# Shaping a nanobody against a PaaI family thioesterase

The surface this nanobody covers on its target, a PaaI family thioesterase from Alphaproteobacteria, centres on the end of a helix and the loop that follows it. Neighbouring loops and both ends of the target chain form the rim.

Target sequence: MTPVDTQAALTDHFAPWVLELNLSVVSIDGSHTSTRMPLVPRLMRFGGIVSGQALTAQADTTMILALAGYVGDFVPAATVTLDTQFLRPGTGSAILCRARIIRAGKSLVFARAELSAEDTGKIVATATATLALP

Starting nanobody: QVQLVESGGGLVQAGGSLRLSCAASGSISIIARMGWYRQAPGKERELVAAIFRKVDLTYYADSVKGRFTISRDNAKNTVYLQMNSLKPEDTAVYYCAAKRRFSNTLYWGQGTQVTVSS

Here is the predicted structure of the unmutated complex.
């Protein structure tokens, strides 16, 4: 699956409001998946800092895409847990999210993501998730 | 550039069991899932069961649910189809298939005949 193919999958498999994050897929392979979320005013809190909700949505979406990269096809998994720690204010041009699958078990998949400010490279948030296989 | 070698077909009486095997070789890393199709005389080839290579997700046709079990041994790059409670309607040539990552491309085995007598 190429980044272009993954953009089509976003349109087909995610809720319309997720598309308003304007995520683009930077890379997707068997080990890591990266997305870019441009920072536009509607994603920002008072004070010019990206909202935690936007960061969390980017991380959740990116980890589901990482499962597709891991498997080699889209798998409609359900998020069971999603834990996000906000470490620094998110500012600048965009947030990059890099996600990977830690372990794919019998019915549960464990994933991790790191979110960084594109301009500085500093980590602004981390996330982990447990995904349930159908 | 994937080769599939099937074994285990044969003649069995109704109510009996057979176990099919399919060993994959070549570019294993490009395979997303493997499975079994069957084709009875005068009918179209149909998907019977499939299993993903990297997660424990399976598919079964309604006509075989509860009677057939697909499994894999990734160390041997082999998938198995355990067929229990066989019926004459299960008579067909059974083909192993492997689906390429993010593609509709299928690699096929040569097929193995399964015949279930009344």
């Amino acid at each position: 699956m190429t980044p272009v193919d993954t953009q089509a999958a976003l349109t087909d498999h995610f809720a319309p409001w997720v598309l308003e994050l304007n995520l683009s897929v930077v890379s997707i392979d068997g080990s890591h998946t990266s997305t870019r979320m441009p920072l536009v005013p509607r994603l920002m809190r008072f004070g010019g800092i990206v909202s935690g909700q936007a960061l969390t949505a980017q991380a959740d979406t990116t980890m589901i895409l990482a499962l597709a990269g891991y498997v080699g096809d889209f798998v409609p998994a359900a998020t069971v847990t999603l834990d996000t720690q906000f470490l620094r204010p998110g500012t600048g041009s965009a947030i990059l999210c890099r996600a990977r699958i830690i372990r794919a078990g019998k019915s549960l998949v464990f994933a991790r993501a790191e979110l960084s400010a594109e301009d500085t490279g500093k980590i602004v948030a981390t996330a982990t998730a447990t995904l349930a296989l159908p | 550039q994937v080769q599939l070698v099937e074994s285990g077909g044969g003649l069995v009486q109704a109510g009996g069991s057979l176990r099919l095997s399919c060993a994959a070789s070549g570019s294993i890393s490009i395979i997303a899932r493997m499975g079994w199709y069957r084709q009875a005389p005068g009918k179209e080839r149909e998907l019977v069961a499939a299993i993903f290579r990297k997660v424990d997700l399976t598919y079964y046709a309604d006509s075989v649910k509860g009677r057939f079990t697909i499994s894999r041994d990734n160390a041997k790059n082999t998938v198995y189809l355990q067929m229990n409670s066989l019926k004459p309607e299960d008579t067909a040539v059974y083909y192993c298939a492997a689906k390429r990552r993010f593609s509709n491309t299928l690699y096929w085995g040569q097929g193995t005949q399964v015949t279930v007598s009344s």

Residues are numbered sequentially along each chain, without an antibody numbering scheme. Every structure here, and every gain, loss or tie, is computed rather than measured. Each candidate is made from the incumbent, the best design so far, and compared with it. Mutations are always in the binder.

## 1. A32K and F102G

What happens if A32K lengthens a CDR1 side chain while F102G removes a ring from CDR3? The predicted effect is strongly negative. In the starting design, A32 touches target G72, while F102 lies against target M1, A68, G69, G72 and D73 and shares a backbone hydrogen bond with G72. The candidate cannot be placed reliably, and either mutation could be responsible.

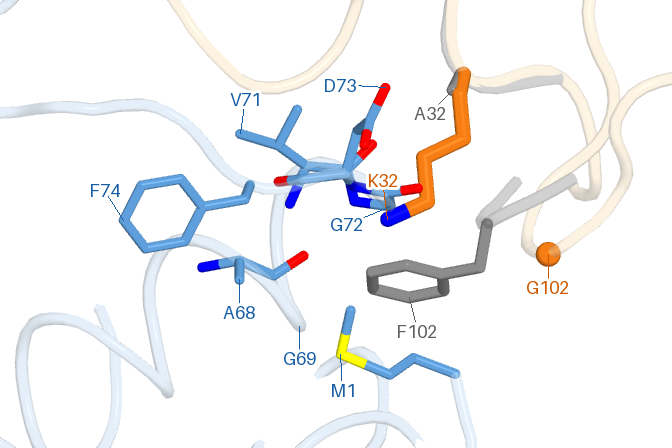
A32K and F102G laid onto the earlier pose near target M1 and G72, with old side chains gray, new ones orange and target residues blue. Each close-up shows one of several predicted models, with close polar atoms joined by dashes; the text goes by what most predictions agree on, which may be fewer bonds.

## 2. R101Y

How does an aromatic ring fare next door in CDR3, with R101Y? Its predicted effect is negative. R101 hydrogen-bonds to the backbone of target G69 and rests against G72, whereas the tyrosine candidate has no dependable pose. Helix ends expose carbonyl oxygens, which may suit arginine's positive charge.

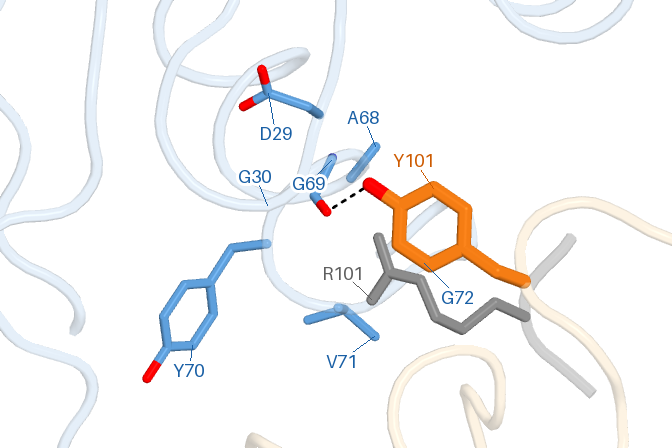
R101Y beside target G69, Y70 and G72.

## 3. D56G and F102L

What about D56G in CDR2 together with F102L? The predicted effect is neutral, so the starting design stays. Glycine gives up the contact with target K106. Leucine keeps the packing and backbone bond at target G72 but loses the ring's other contacts. The contacts do not explain why these losses cost so little.

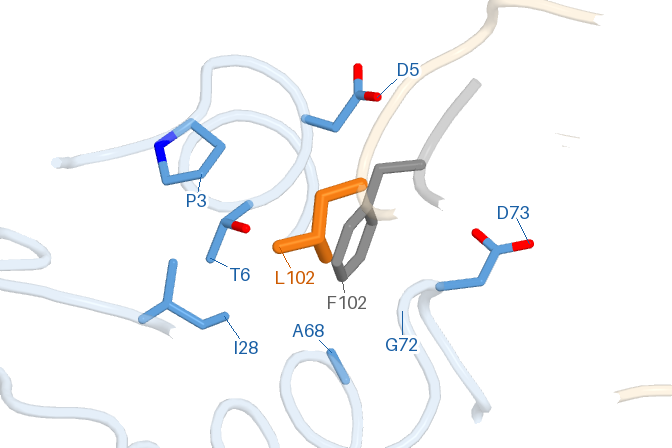
F102L near target A68, G72 and D73.

## 4. K54F

Does it matter if K54F trades a charge for a ring in CDR2? It does: the predicted effect is large and negative. K54 lies against target Y70, but with phenylalanine the binder's placement becomes uncertain. This spot may prefer a flexible, polar side chain despite its aromatic neighbour.

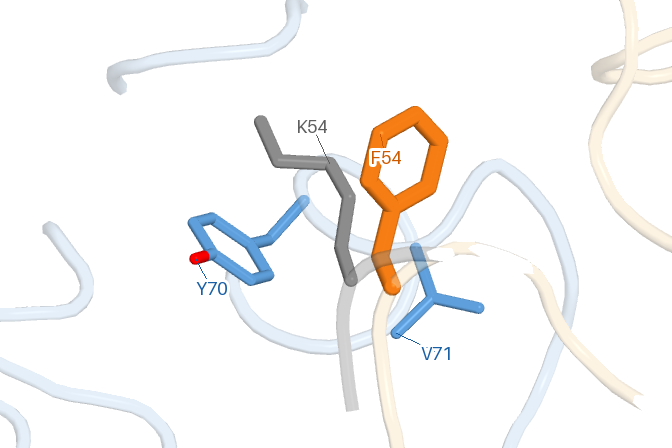
K54F beside target Y70 and V71.

## 5. K54R

And K54R at the same position? The predicted effect is positive, making this the new incumbent. Arginine keeps the contact with target Y70 and adds hydrogen bonds to the backbones of G30 and Y70, plausibly because its broad tip can span them. Elsewhere, binder F52 gains target V75 and binder F102 gains target F74, while binder R33 loses its salt bridge to target D73.

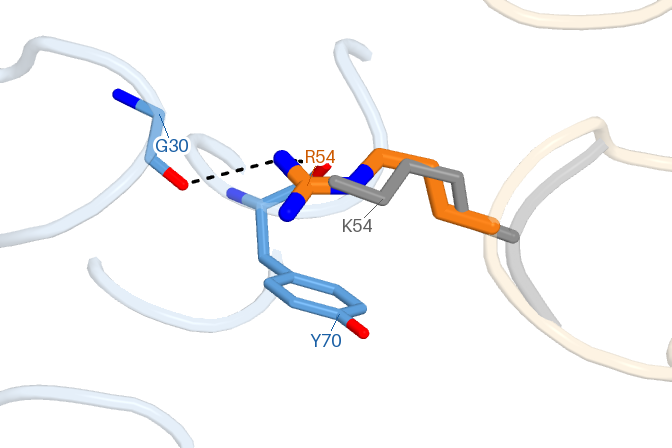
K54R with target G30 and Y70.

## 6. K99M

What follows when K99M removes a charge from CDR3? The prediction is essentially unchanged, and the mutation is not kept. Methionine loses lysine's salt bridge to target D73 and finds no lasting contact. Binder R33 regains its own bridge to D73, which may compensate.

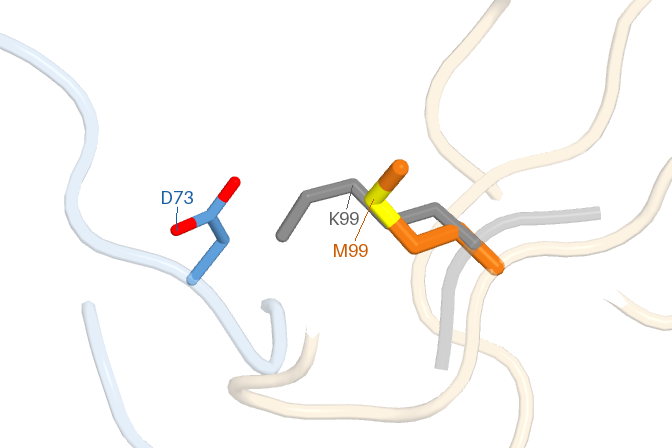
K99M and target D73.

## 7. A32T

How does A32T, which adds a hydroxyl and a methyl group, compare? It has a negative predicted effect. Threonine still touches target G72 and adds a hydrogen bond to the V71 backbone, and binder R33 again pairs with target D73. These gains leave the decline unexplained, although a branched side chain may fit awkwardly here.

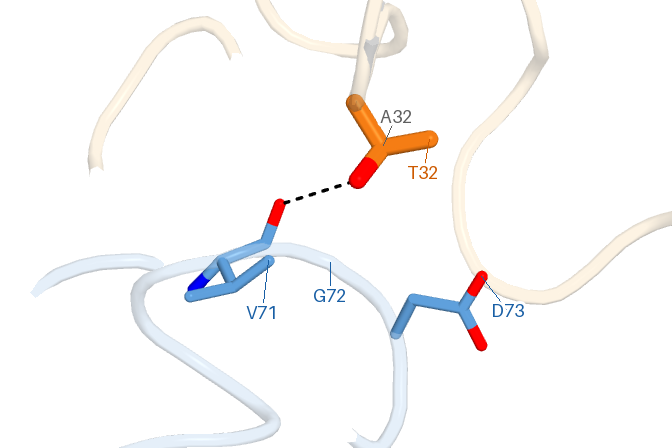
A32T near target V71, G72 and D73.

## 8. F52V and F102V

What if F52V in CDR2 and F102V both replace rings with valine? The predicted effect is sharply negative. Position 52 keeps target V71 but loses V75. Position 102 retains its backbone bond to target G72, yet nestles only against M1 and D5. Lost packing at either position may outweigh the new bonds from binder R101 to the target's Y70 and V71 backbones.

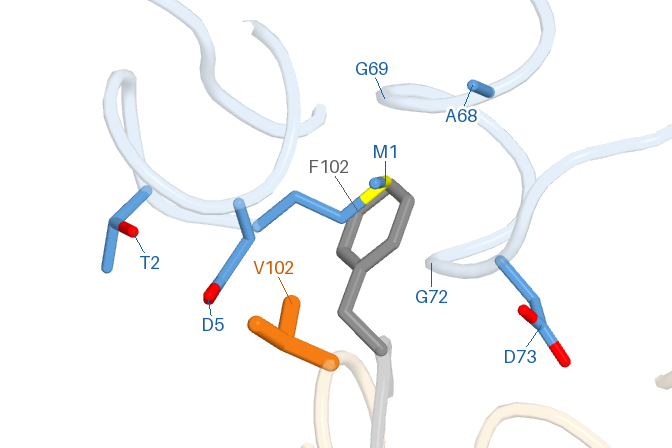
F102V among target M1, D5, A68 and G72.

## 9. D56W and F102I

Where does pairing D56W with F102I lead? To a strongly negative predicted effect. Tryptophan touches target K106, as aspartate does. Isoleucine keeps the backbone bond to target G72, but its packing shrinks to M1, and binder F52 loses target V75. The reduced coverage is a plausible cause, though tryptophan may contribute.

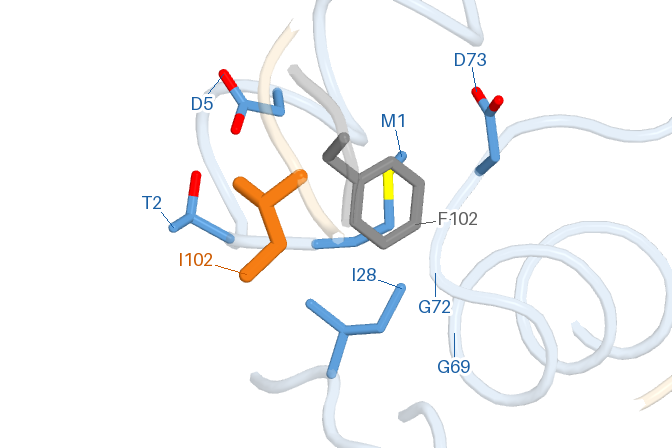
F102I near target M1, G69 and G72.

## 10. R54M and R101K

Suppose R54M and R101K exchange both arginines at the helix end: what then? The predicted effect is negative. Methionine rests on target Y70 and V71 without the bonds to the G30 and Y70 backbones. Lysine stays against target G72 without the bond to G69. Binder F52 and F102 also lose some packing. The missing hydrogen bonds probably matter, but the mutations cannot be judged separately.

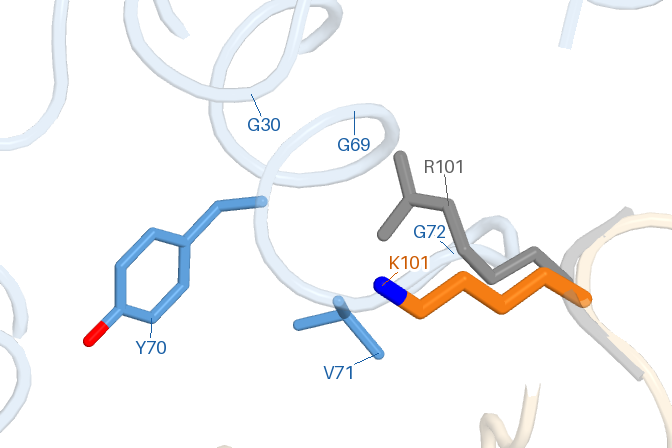
R101K beside target G69, Y70 and G72.

## 11. A32S and K99N

What do the small polar side chains of A32S and K99N bring? Together their predicted effect is positive, and both enter the incumbent. Serine preserves the contact with target G72, while asparagine gives up the salt bridge to D73 and makes no stable contact. Binder R33 takes over that bridge, and binder L57 reaches target L133. Since R33 also does this in unsuccessful candidates, the bridge alone cannot explain the gain.

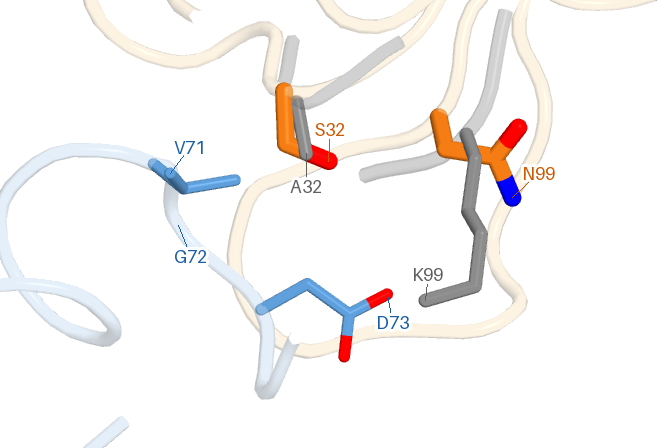
A32S and K99N near target V71, G72 and D73.

## 12. F52Y and D56F

How does CDR2 respond to F52Y with D56F? The predicted effect is positive, and this candidate becomes the incumbent. Tyrosine keeps target V71 and V75 and adds packing and a hydrogen bond to D73. Phenylalanine covers target G105 as well as K106, whose long hydrocarbon stem can support a ring. Either mutation, or both, may supply the benefit.

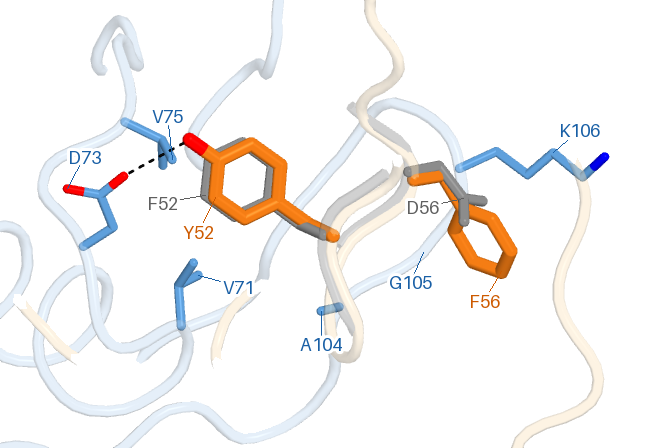
F52Y and D56F with target V71, D73, V75, G105 and K106.

## 13. L57I

Does moving a side-chain branch in CDR2, with L57I, make a difference? The predicted effect is negligible, and the incumbent keeps leucine. Both isomers sit against target V75 and P134, a nonpolar patch that seems to accept either shape.

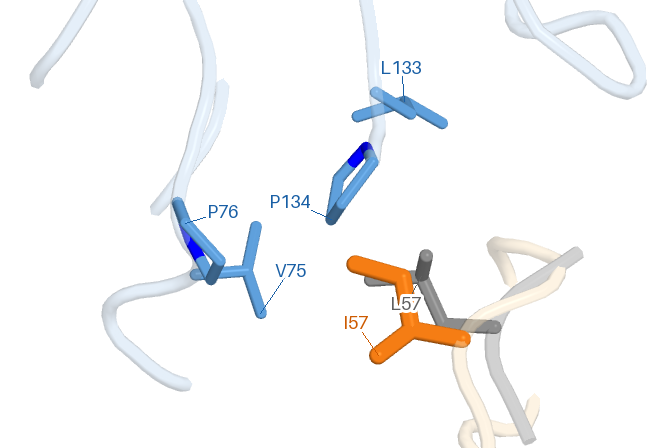
L57I beside target V75 and P134.

## 14. L57I and F102V

What if L57I comes with F102V? Now the predicted effect is strongly negative. Isoleucine keeps its partners and adds target L133. Valine, however, touches only target M1 and loses the backbone bond to G72, while binder Y52 loses target V75. Because L57I alone is neutral, F102V is the likely cause.

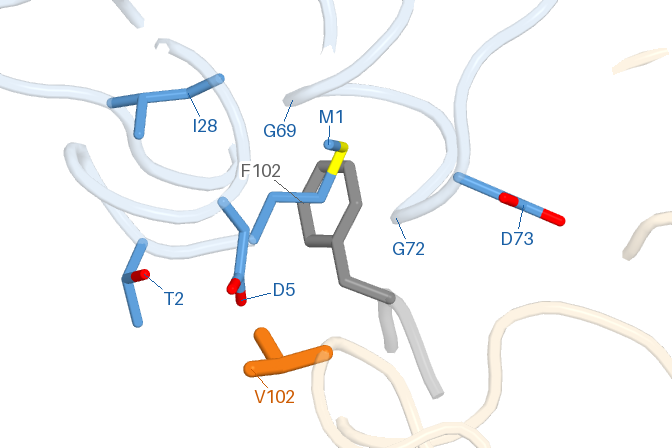
F102V near target M1, G69, G72 and D73.

## 15. R33P and R54Y

What comes of R33P in CDR1 combined with R54Y? A large negative effect is predicted. The incumbent's R33 pairs with target D73, and its R54 bonds to the target's G30 and Y70 backbones. The candidate yields no trustworthy pose. Proline cannot form a salt bridge and may distort the loop, and tyrosine lacks arginine's array of donors, so both are suspects.

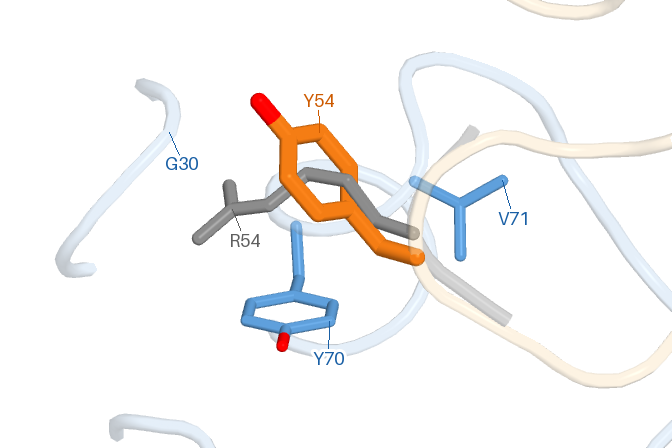
R54Y laid onto the earlier pose beside target G30, Y70 and V71.

## 16. R33L and L57Y

How about R33L alongside L57Y? The predicted effect is heavily negative. Leucine loses the salt bridge to target D73 and finds no steady partner. Tyrosine keeps target V75 and P134 and adds P76. Leaving D73 without a charged partner may be costly, although tyrosine's bulk could also be at fault.

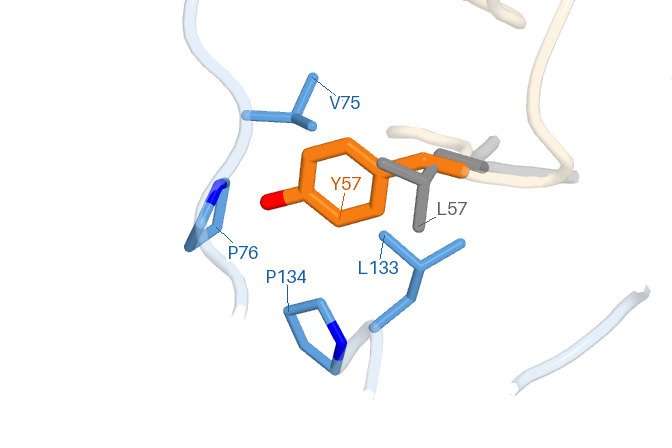
L57Y with target V75, P76 and P134.

## 17. R54S

What does a short hydrogen-bond donor do at the helix end, as in R54S? The effect is predicted to be negative. Serine still touches target Y70 and bonds to its backbone, but the bond to G30 disappears. Arginine's reach, perhaps helped by its charge, seems to be the advantage.

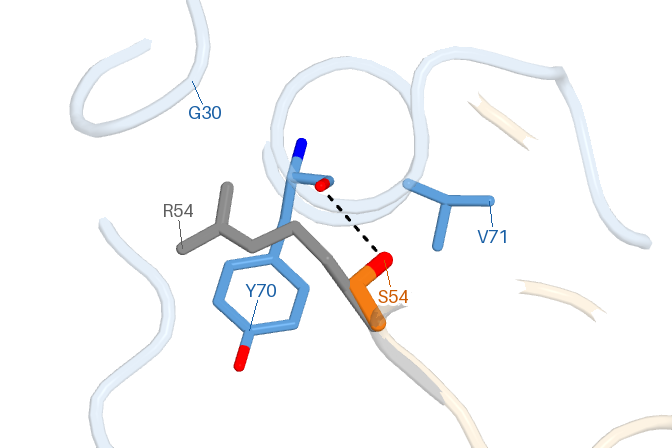
R54S near target G30, Y70 and V71.

## 18. F102D

What happens when F102D puts an acid in CDR3? The predicted effect is strongly negative. Aspartate only grazes target M1 and T2, losing the ring's broad packing and the backbone bond to G72. Binder R101 gains bonds to the target's M1 and Y70 backbones, apparently too little to make up the loss. A small charged group seems poorly suited to this patch.

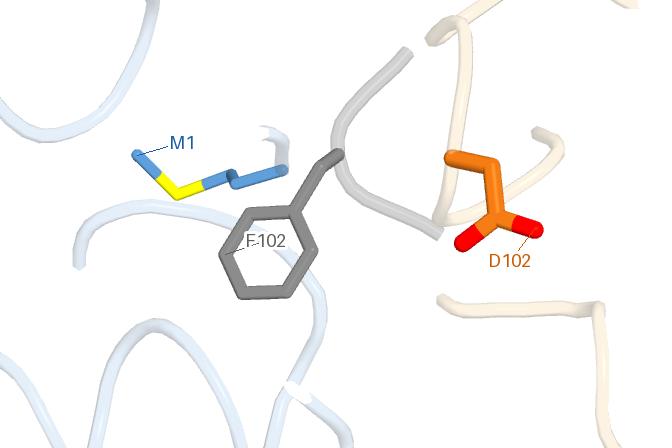
F102D near target M1, with the old binder laid onto the new pose.

## What does this target ask of a binder?

The best design overall is candidate 12, which carries A32S, F52Y, K54R, D56F and K99N. It is predicted to be far better than the start, with moderate confidence in its modelled interface.

Final sequence: QVQLVESGGGLVQAGGSLRLSCAASGSISIISRMGWYRQAPGKERELVAAIYRRVFLTYYADSVKGRFTISRDNAKNTVYLQMNSLKPEDTAVYYCAANRRFSNTLYWGQGTQVTVSS

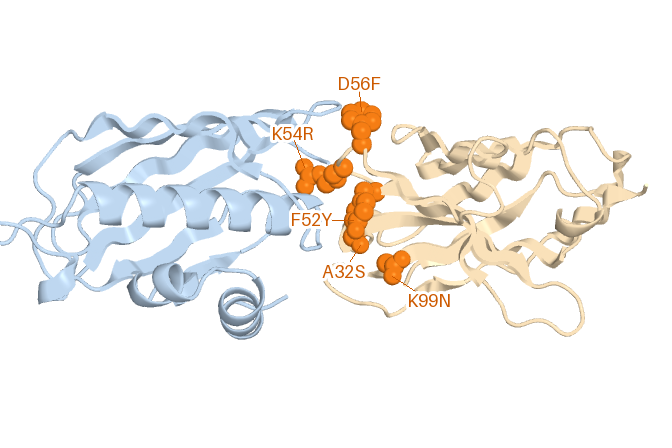
The whole final complex, with the target pale blue, the binder pale orange and side chains that differ from the start as orange spheres.

The predictions favor arginines at binder positions 54 and 101, donating hydrogen bonds to the target backbone around the helix end. They also favor phenylalanine at 102, spread across target M1, A68, G69 and G72 to F74. Leucine is tolerated there, at least alongside D56G.

Target D73 appears to want a positive partner, which binder R33 can supply without K99. In CDR2, the favored combination is Y52, bonding to target D73, with F56 against target G105 and K106. Binder V55 and either leucine or isoleucine at 57 cover the nonpolar patch of target V71, V75, L133 and P134. Binder position 32 does best small and unbranched, with serine favored in company with N99.

In the binder, the predictions argue against valine or aspartate at 102, phenylalanine or serine at 54, tyrosine at 101 and threonine at 32. Replacing R33, or putting glycine or isoleucine at 102, also looks risky, though that evidence comes only from paired mutations.